# Side-chain replacements in a nanobody against phosphopantetheine adenylyltransferase

Target, bacterial phosphopantetheine adenylyltransferase: MAVAVYPGSFDPVTNGHIDILERMSGVFDKIIVAVVHNVTKQALFTLDERVELIKESTKHLDNVEVEGFNGLLADFLKEKNVVVIIRGLRSITDFEYESHMSMMNKLLLPEVNTIFVMSDPQYIFVSSSGVKEAALLGGDVKRLVPAAVEKSLLEKYRAGKS

Starting nanobody, numbered sequentially along its chain: DVQLQESGGGLVQAGGSLRLSCAASGSIFSMRIMGWWRQAPGKEREFVARIDRNGETKLADSVKGRFTISIDSAENTLALQMNRLKPEDTAVYYCFATDDRLYWGQGTQVTVSS

All structures and outcomes described here were computed from predicted models of the interface, and none was measured.

## 1. D100Q

Replacing D100 in the nanobody's CDR3 with glutamine was predicted to diminish binding sharply relative to the starting design, the first baseline. The aspartate had rested against target R143, formed a salt bridge with it and hydrogen-bonded to target Y123, while its backbone bonded to target N15. The variant could not be placed reliably on the target. Glutamine is longer and uncharged, so charge, reach or both probably mattered here.

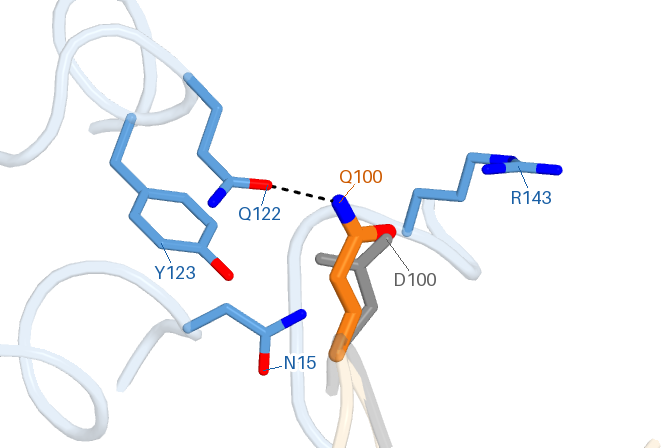
D100Q beside target N15, Q122, Y123 and R143, with the old side chain in gray, the new one in orange and target residues in blue. Dashes in these pictures mark polar contacts in a single prediction; the text counts only contacts that most of the models share.

## 2. T98I/D100E

The CDR3 variant T98I/D100E was much less likely to bind than the baseline, by the model. T98 had lain against target H60, and D100 had engaged target N15, Y123 and R143. Isoleucine traded a hydroxyl for hydrocarbon bulk, while glutamate kept the negative charge but carried it farther out. No dependable binding geometry emerged, and the loss could not be assigned to either replacement.

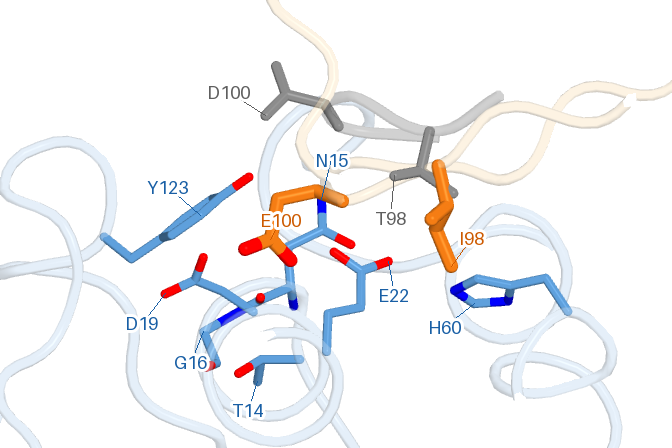
T98I/D100E laid onto the baseline's pose, near target N15, D19, E22, H60 and Y123.

## 3. R101N

A large drop in binding was predicted for R101N. In the baseline, this CDR3 arginine reached along target K142 and A147, hydrogen-bonded to the K142 backbone and formed a salt bridge with target E150. With asparagine, the nanobody's placement became uncertain. A short, neutral amide presumably could neither cover the same surface nor answer the charge of E150.

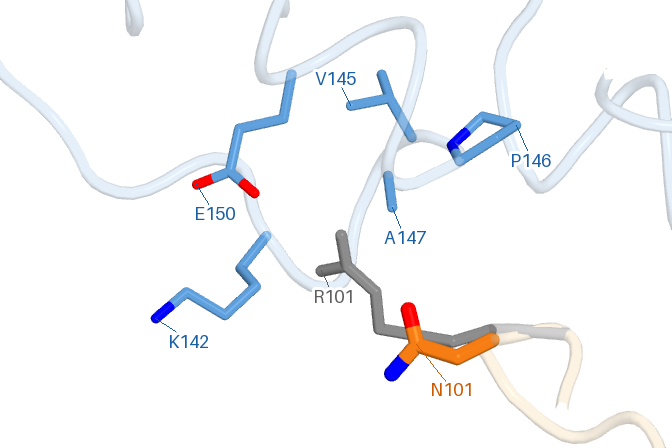
R101N with target K142, V145, P146, A147 and E150.

## 4. I33Y/D100W

Together, I33Y/D100W were predicted to diminish binding greatly. I33 in CDR1 had nestled against target E22, and D100 had paired with target R143 and bonded to target Y123 and N15. Both positions received large aromatic rings, and the model found no convincing arrangement for the complex. Crowding and the loss of the acid were plausible causes, although this variant did not separate them.

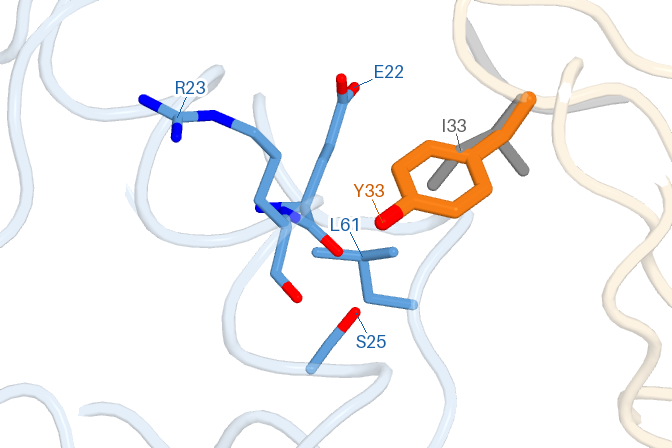
I33Y superimposed on the baseline's pose, with target E22, R23, S25 and L61.

## 5. R50Y/F96L

By the model, R50Y/F96L made the nanobody far less likely to bind. R50 in CDR2 had hydrogen-bonded to the side chain and backbone of target S25 and formed a salt bridge with target D62. F96 in CDR3 had pressed against target H60. Tyrosine cannot supply a positive charge, and leucine lacks the flat face of phenylalanine. Either loss could have contributed, but the new contacts could not be established.

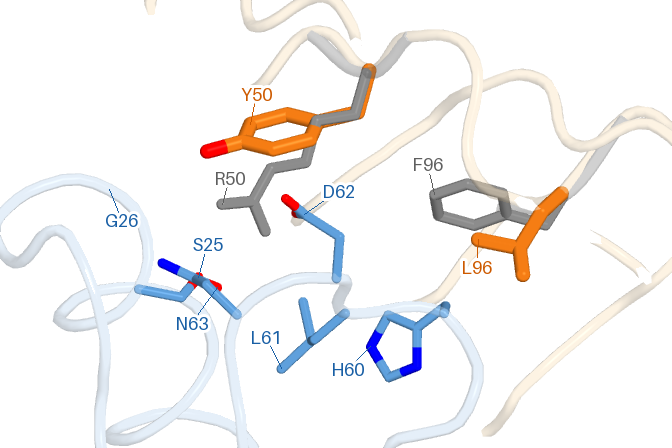
R50Y/F96L overlaid on the baseline's pose, among target S25, G26, H60, D62 and N63.

## 6. I33H

The single replacement I33H was predicted to diminish binding severely. Isoleucine had offered a branched, nonpolar surface to target E22, whereas the histidine variant had no well-defined position on the target. Histidine can look like a natural partner for glutamate, but it is mostly uncharged at neutral pH. The result suggested that the shape of isoleucine mattered more than a possible polar contact.

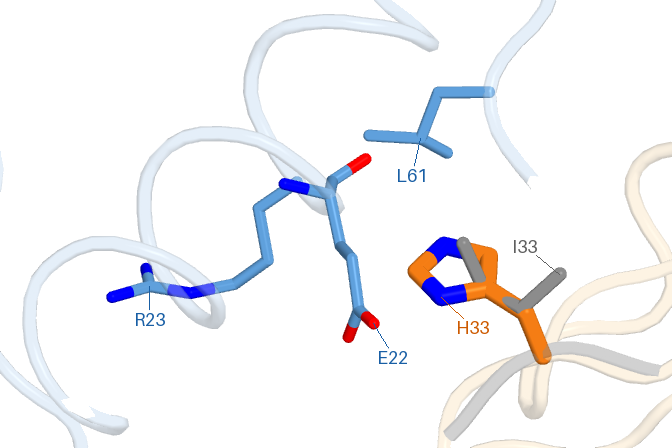
I33H placed on the baseline's pose, next to target E22, R23 and L61.

## 7. F96E

With F96E, the nanobody was much less likely to bind, according to the model. F96 had been part of a cluster around target H60, together with nanobody W37, T98, L102 and W104. The variant gave no trustworthy complex to inspect. Glutamate removed an aromatic surface and put a charge among largely nonpolar neighbours, where shedding its water would probably be costly.

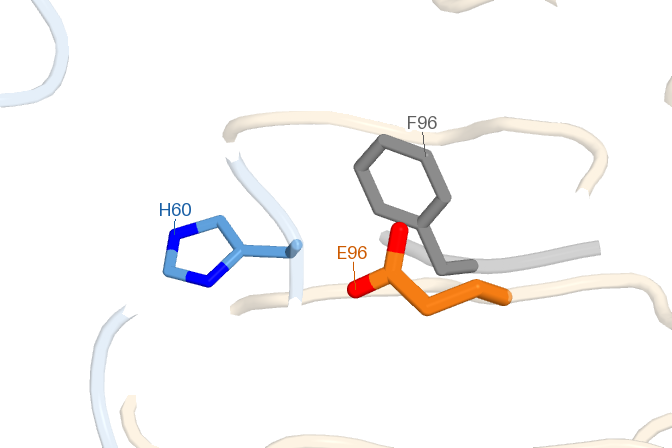
F96E next to target H60.

## 8. D100Q/R101G

Predicted binding fell steeply with D100Q/R101G. These CDR3 neighbours had met complementary charges, D100 pairing with target R143 and R101 with target E150. The variant removed both charges, and glycine may also have loosened the loop. Its orientation on the target was unresolved. Since D100Q alone had already caused a large loss, the separate cost of R101G remained unknown.

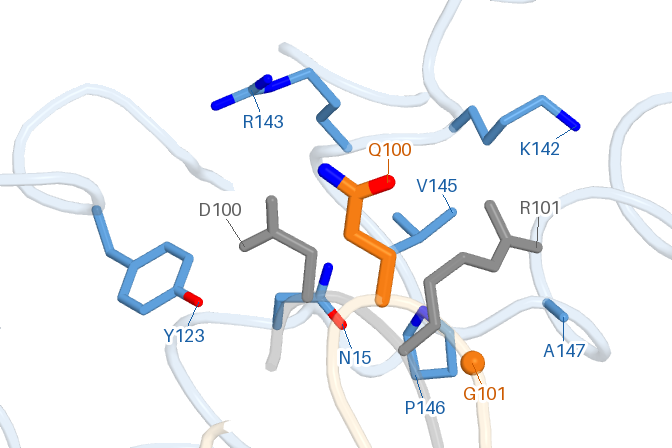
D100Q/R101G with target N15, Y123, K142, R143 and A147.

## 9. R32P/D100E

The pair R32P/D100E was predicted to diminish binding heavily, so the starting design remained the baseline. R32 in CDR1 had formed a salt bridge with target E22 and, like D100, a hydrogen bond to target Y123. Proline can make neither side-chain interaction and restricts the backbone, while glutamate lengthened the acid that had faced target R143. No reliable complex was obtained, and the two effects could not be disentangled.

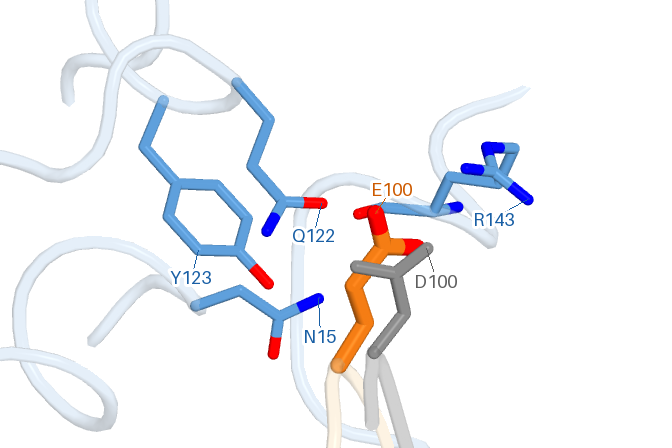
D100E laid onto the baseline's pose, beside target N15, Q122, Y123 and R143.

## 10. T98N

The single replacement T98N was predicted to boost binding greatly. Threonine had simply leaned on target H60. Asparagine kept that contact and added hydrogen bonds to H60 and target E22. Nanobody R32 also gained close contact and a salt bridge with target D19.

An amide can both donate and accept hydrogen bonds, and it reaches slightly farther than the threonine hydroxyl, which probably let it link the acid and the histidine. The T98N variant became the baseline.

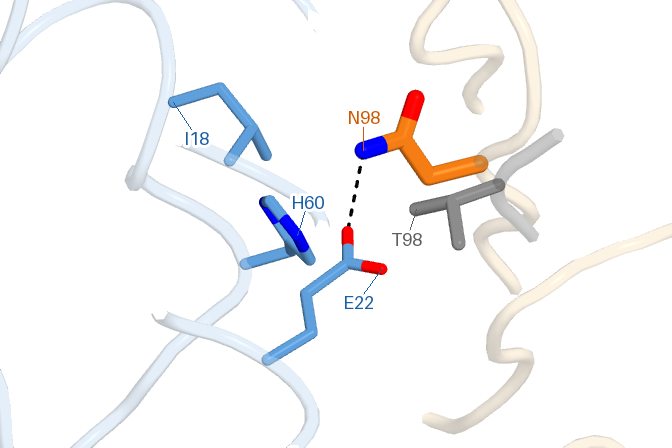
T98N with target I18, E22 and H60.

## 11. L102D

On the new baseline, L102D left the nanobody far less likely to bind, by the model, and was not kept. This CDR3 leucine had formed part of the nonpolar surface around target H60. With aspartate, the model could not settle on a binding mode. As with F96E, the likely lesson was that an acid made a poor substitute for hydrophobic contact with this histidine.

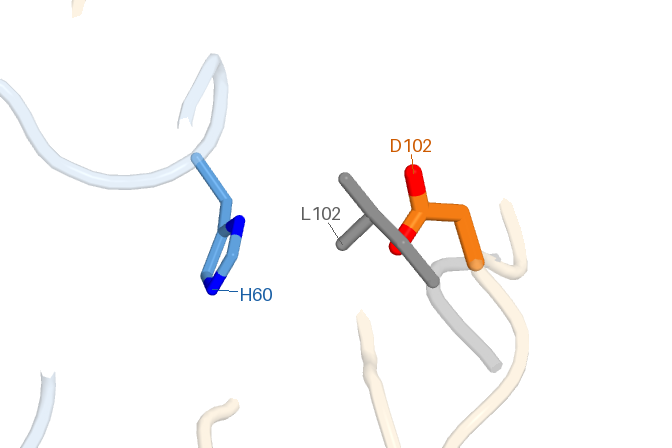
L102D beside target H60.

## 12. S30R

S30R in CDR1 made the nanobody more likely to bind, by the model. Neither serine nor arginine held a persistent contact with the target, so direct contacts did not explain the gain. A longer-range electrostatic effect or a change in the loop's preferred shape was possible, but neither was demonstrated. R30 joined N98 in the baseline.

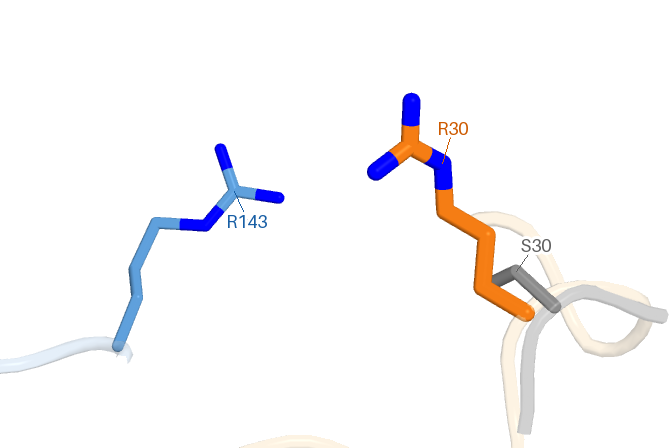
S30R shown with target R143.

## 13. D100E

Made alone on this baseline, D100E was predicted to diminish binding. Glutamate preserved the backbone hydrogen bond to target N15 and both the close contact and the salt bridge with target R143, but it lost the hydrogen bond to target Y123. The extra methylene group apparently kept the acid from serving R143 and Y123 at once. Matching the charge was therefore not enough, and D100 stayed.

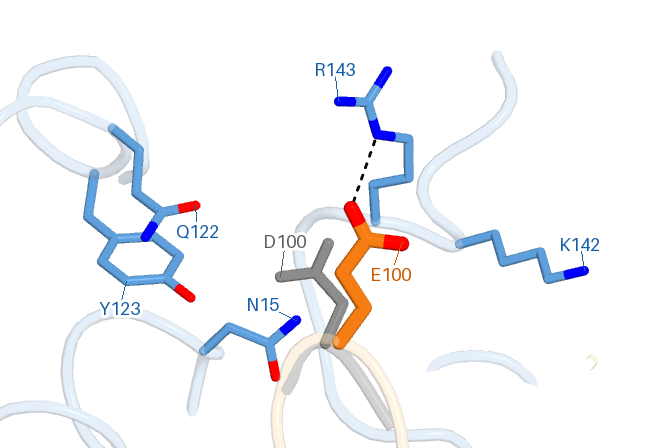
D100E among target N15, Q122, Y123, K142 and R143.

## 14. R30D

Reversing the charge with R30D made binding less likely in the model, and arginine was retained. Neither side chain touched the target consistently, although a salt bridge elsewhere, between nanobody D1 and target K142, disappeared. Arginine had now fared better than both serine and aspartate. This fitted an indirect preference for positive charge at position 30, without establishing a mechanism.

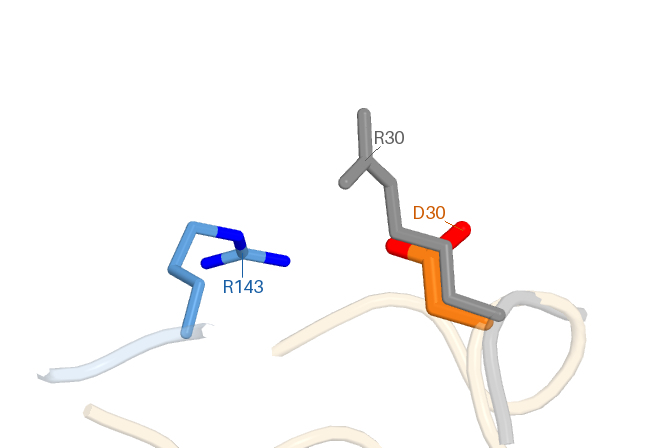
R30D shown with target R143.

## 15. F96E

Repeated on the baseline carrying R30 and N98, F96E was again predicted to diminish binding sharply. The ring that had rested on target H60 was gone, and once more the nanobody had no credible placement. Gains at other positions had not compensated, which strengthened the inference that this site called for a nonpolar side chain.

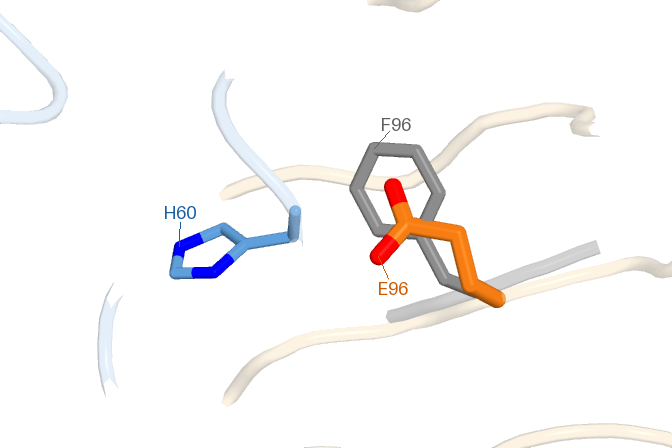
F96E shown against target H60.

## 16. N98T

The reversion N98T was far less likely to bind than the baseline, by the model. Asparagine had hydrogen-bonded to target E22 and H60, whereas threonine only grazed them. Nanobody R32 also lost its snug contact with target D19. This mirrored the T98N result on a different background and supported the amide's hydrogen bonds as the source of that gain. N98 was kept.

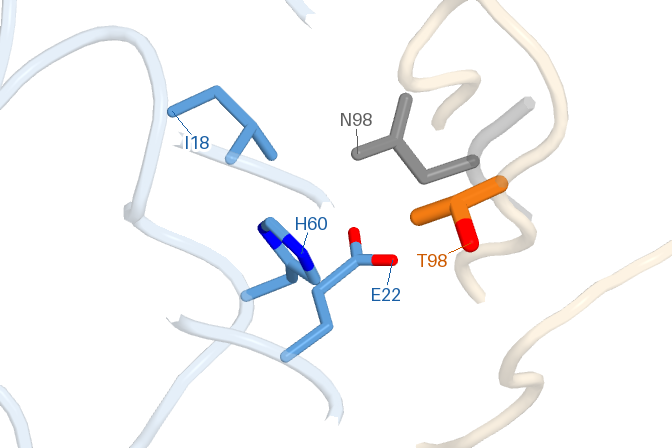
N98T with target I18, E22 and H60.

## 17. R50N

In CDR2, R50N was predicted to diminish binding. Arginine had lain against target S25, hydrogen-bonded to its side chain and backbone, and formed a salt bridge with target D62. Asparagine made no lasting contact with the target. Although it is a capable hydrogen-bond partner, it lacks the charge and was probably too short to cross this gap, so R50 remained.

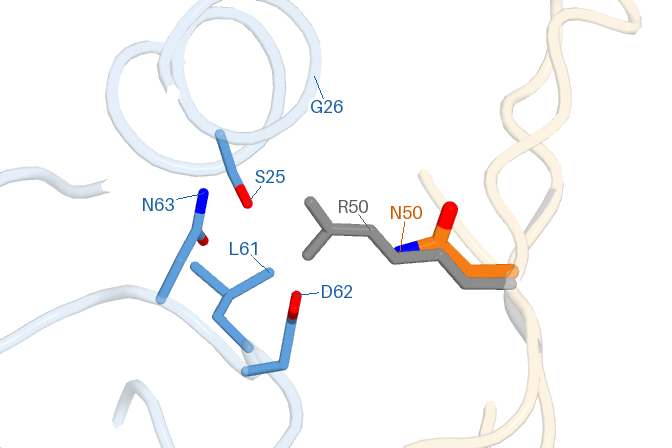
R50N near target S25, G26, L61, D62 and N63.

## 18. D52Y/D99S

Together, D52Y/D99S were predicted to boost binding, and both were carried forward. D52 in CDR2 had no stable partner on the target, but tyrosine hydrogen-bonded to target S25 and the backbone of target G26 while settling against G26. In CDR3, position 99 only brushed target Y123 before and after. Nanobody R50 gained contact with target L61 and a hydrogen bond to target N63, while nanobody D1 lost its salt bridge with target K142.

The new contacts suggested that tyrosine's reach was useful. However, each replacement also removed a negative charge and neither was tested alone, so the gain belonged to the pair.

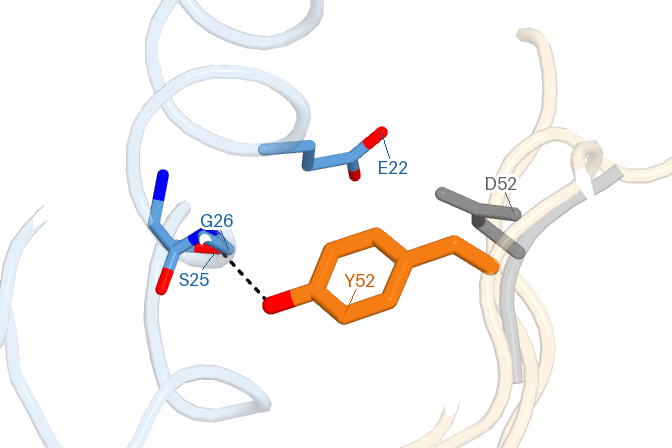
D52Y with target E22, S25 and G26.

## The final design

The best design overall carried S30R/D52Y/T98N/D99S. By the model, it was far more likely to bind than the starting nanobody, and its interface was predicted with confidence.

Final sequence: DVQLQESGGGLVQAGGSLRLSCAASGSIFRMRIMGWWRQAPGKEREFVARIYRNGETKLADSVKGRFTISIDSAENTLALQMNRLKPEDTAVYYCFANSDRLYWGQGTQVTVSS

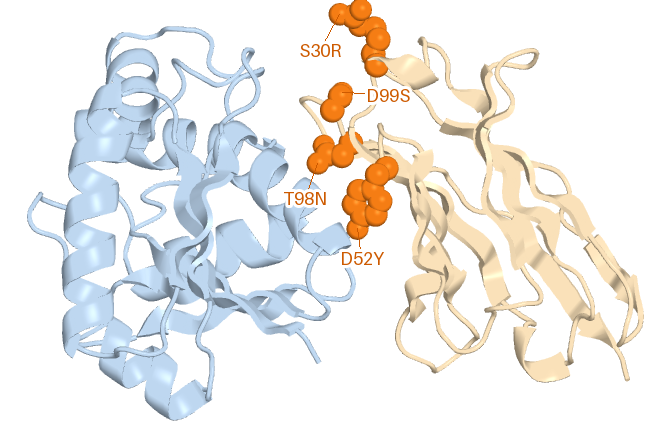
The whole final complex, with the target in pale blue, the nanobody in pale orange and the side chains that differ from the start as orange spheres.

## What the predictions favored against this target

The predictions favored surrounding target H60 with aromatic and aliphatic side chains, supplied by nanobody W37, F96, L102 and W104. Beside them, asparagine at 98 linked H60 to target E22 and gave the largest predicted gain. Framework R45 and F47 and CDR2 K58 added contacts with target K59 or D62, though they, like the tryptophans, were never varied.

Around this centre, the model preferred complementary charges of suitable length: nanobody R32 for target D19 and E22, R50 for target D62, the short acid D100 for target R143 and Y123, and R101 for target E150. It also favored nonpolar isoleucine at 33, arginine at 30 for reasons the contacts left open, and tyrosine at 52 in combination with serine at 99.

The choices to avoid, by these predictions, were acids at nanobody positions 30, 96 and 102, histidine at 33, threonine at 98, a neutral amide or longer acid at 100, and short amides in place of the long arginines at 50 and 101.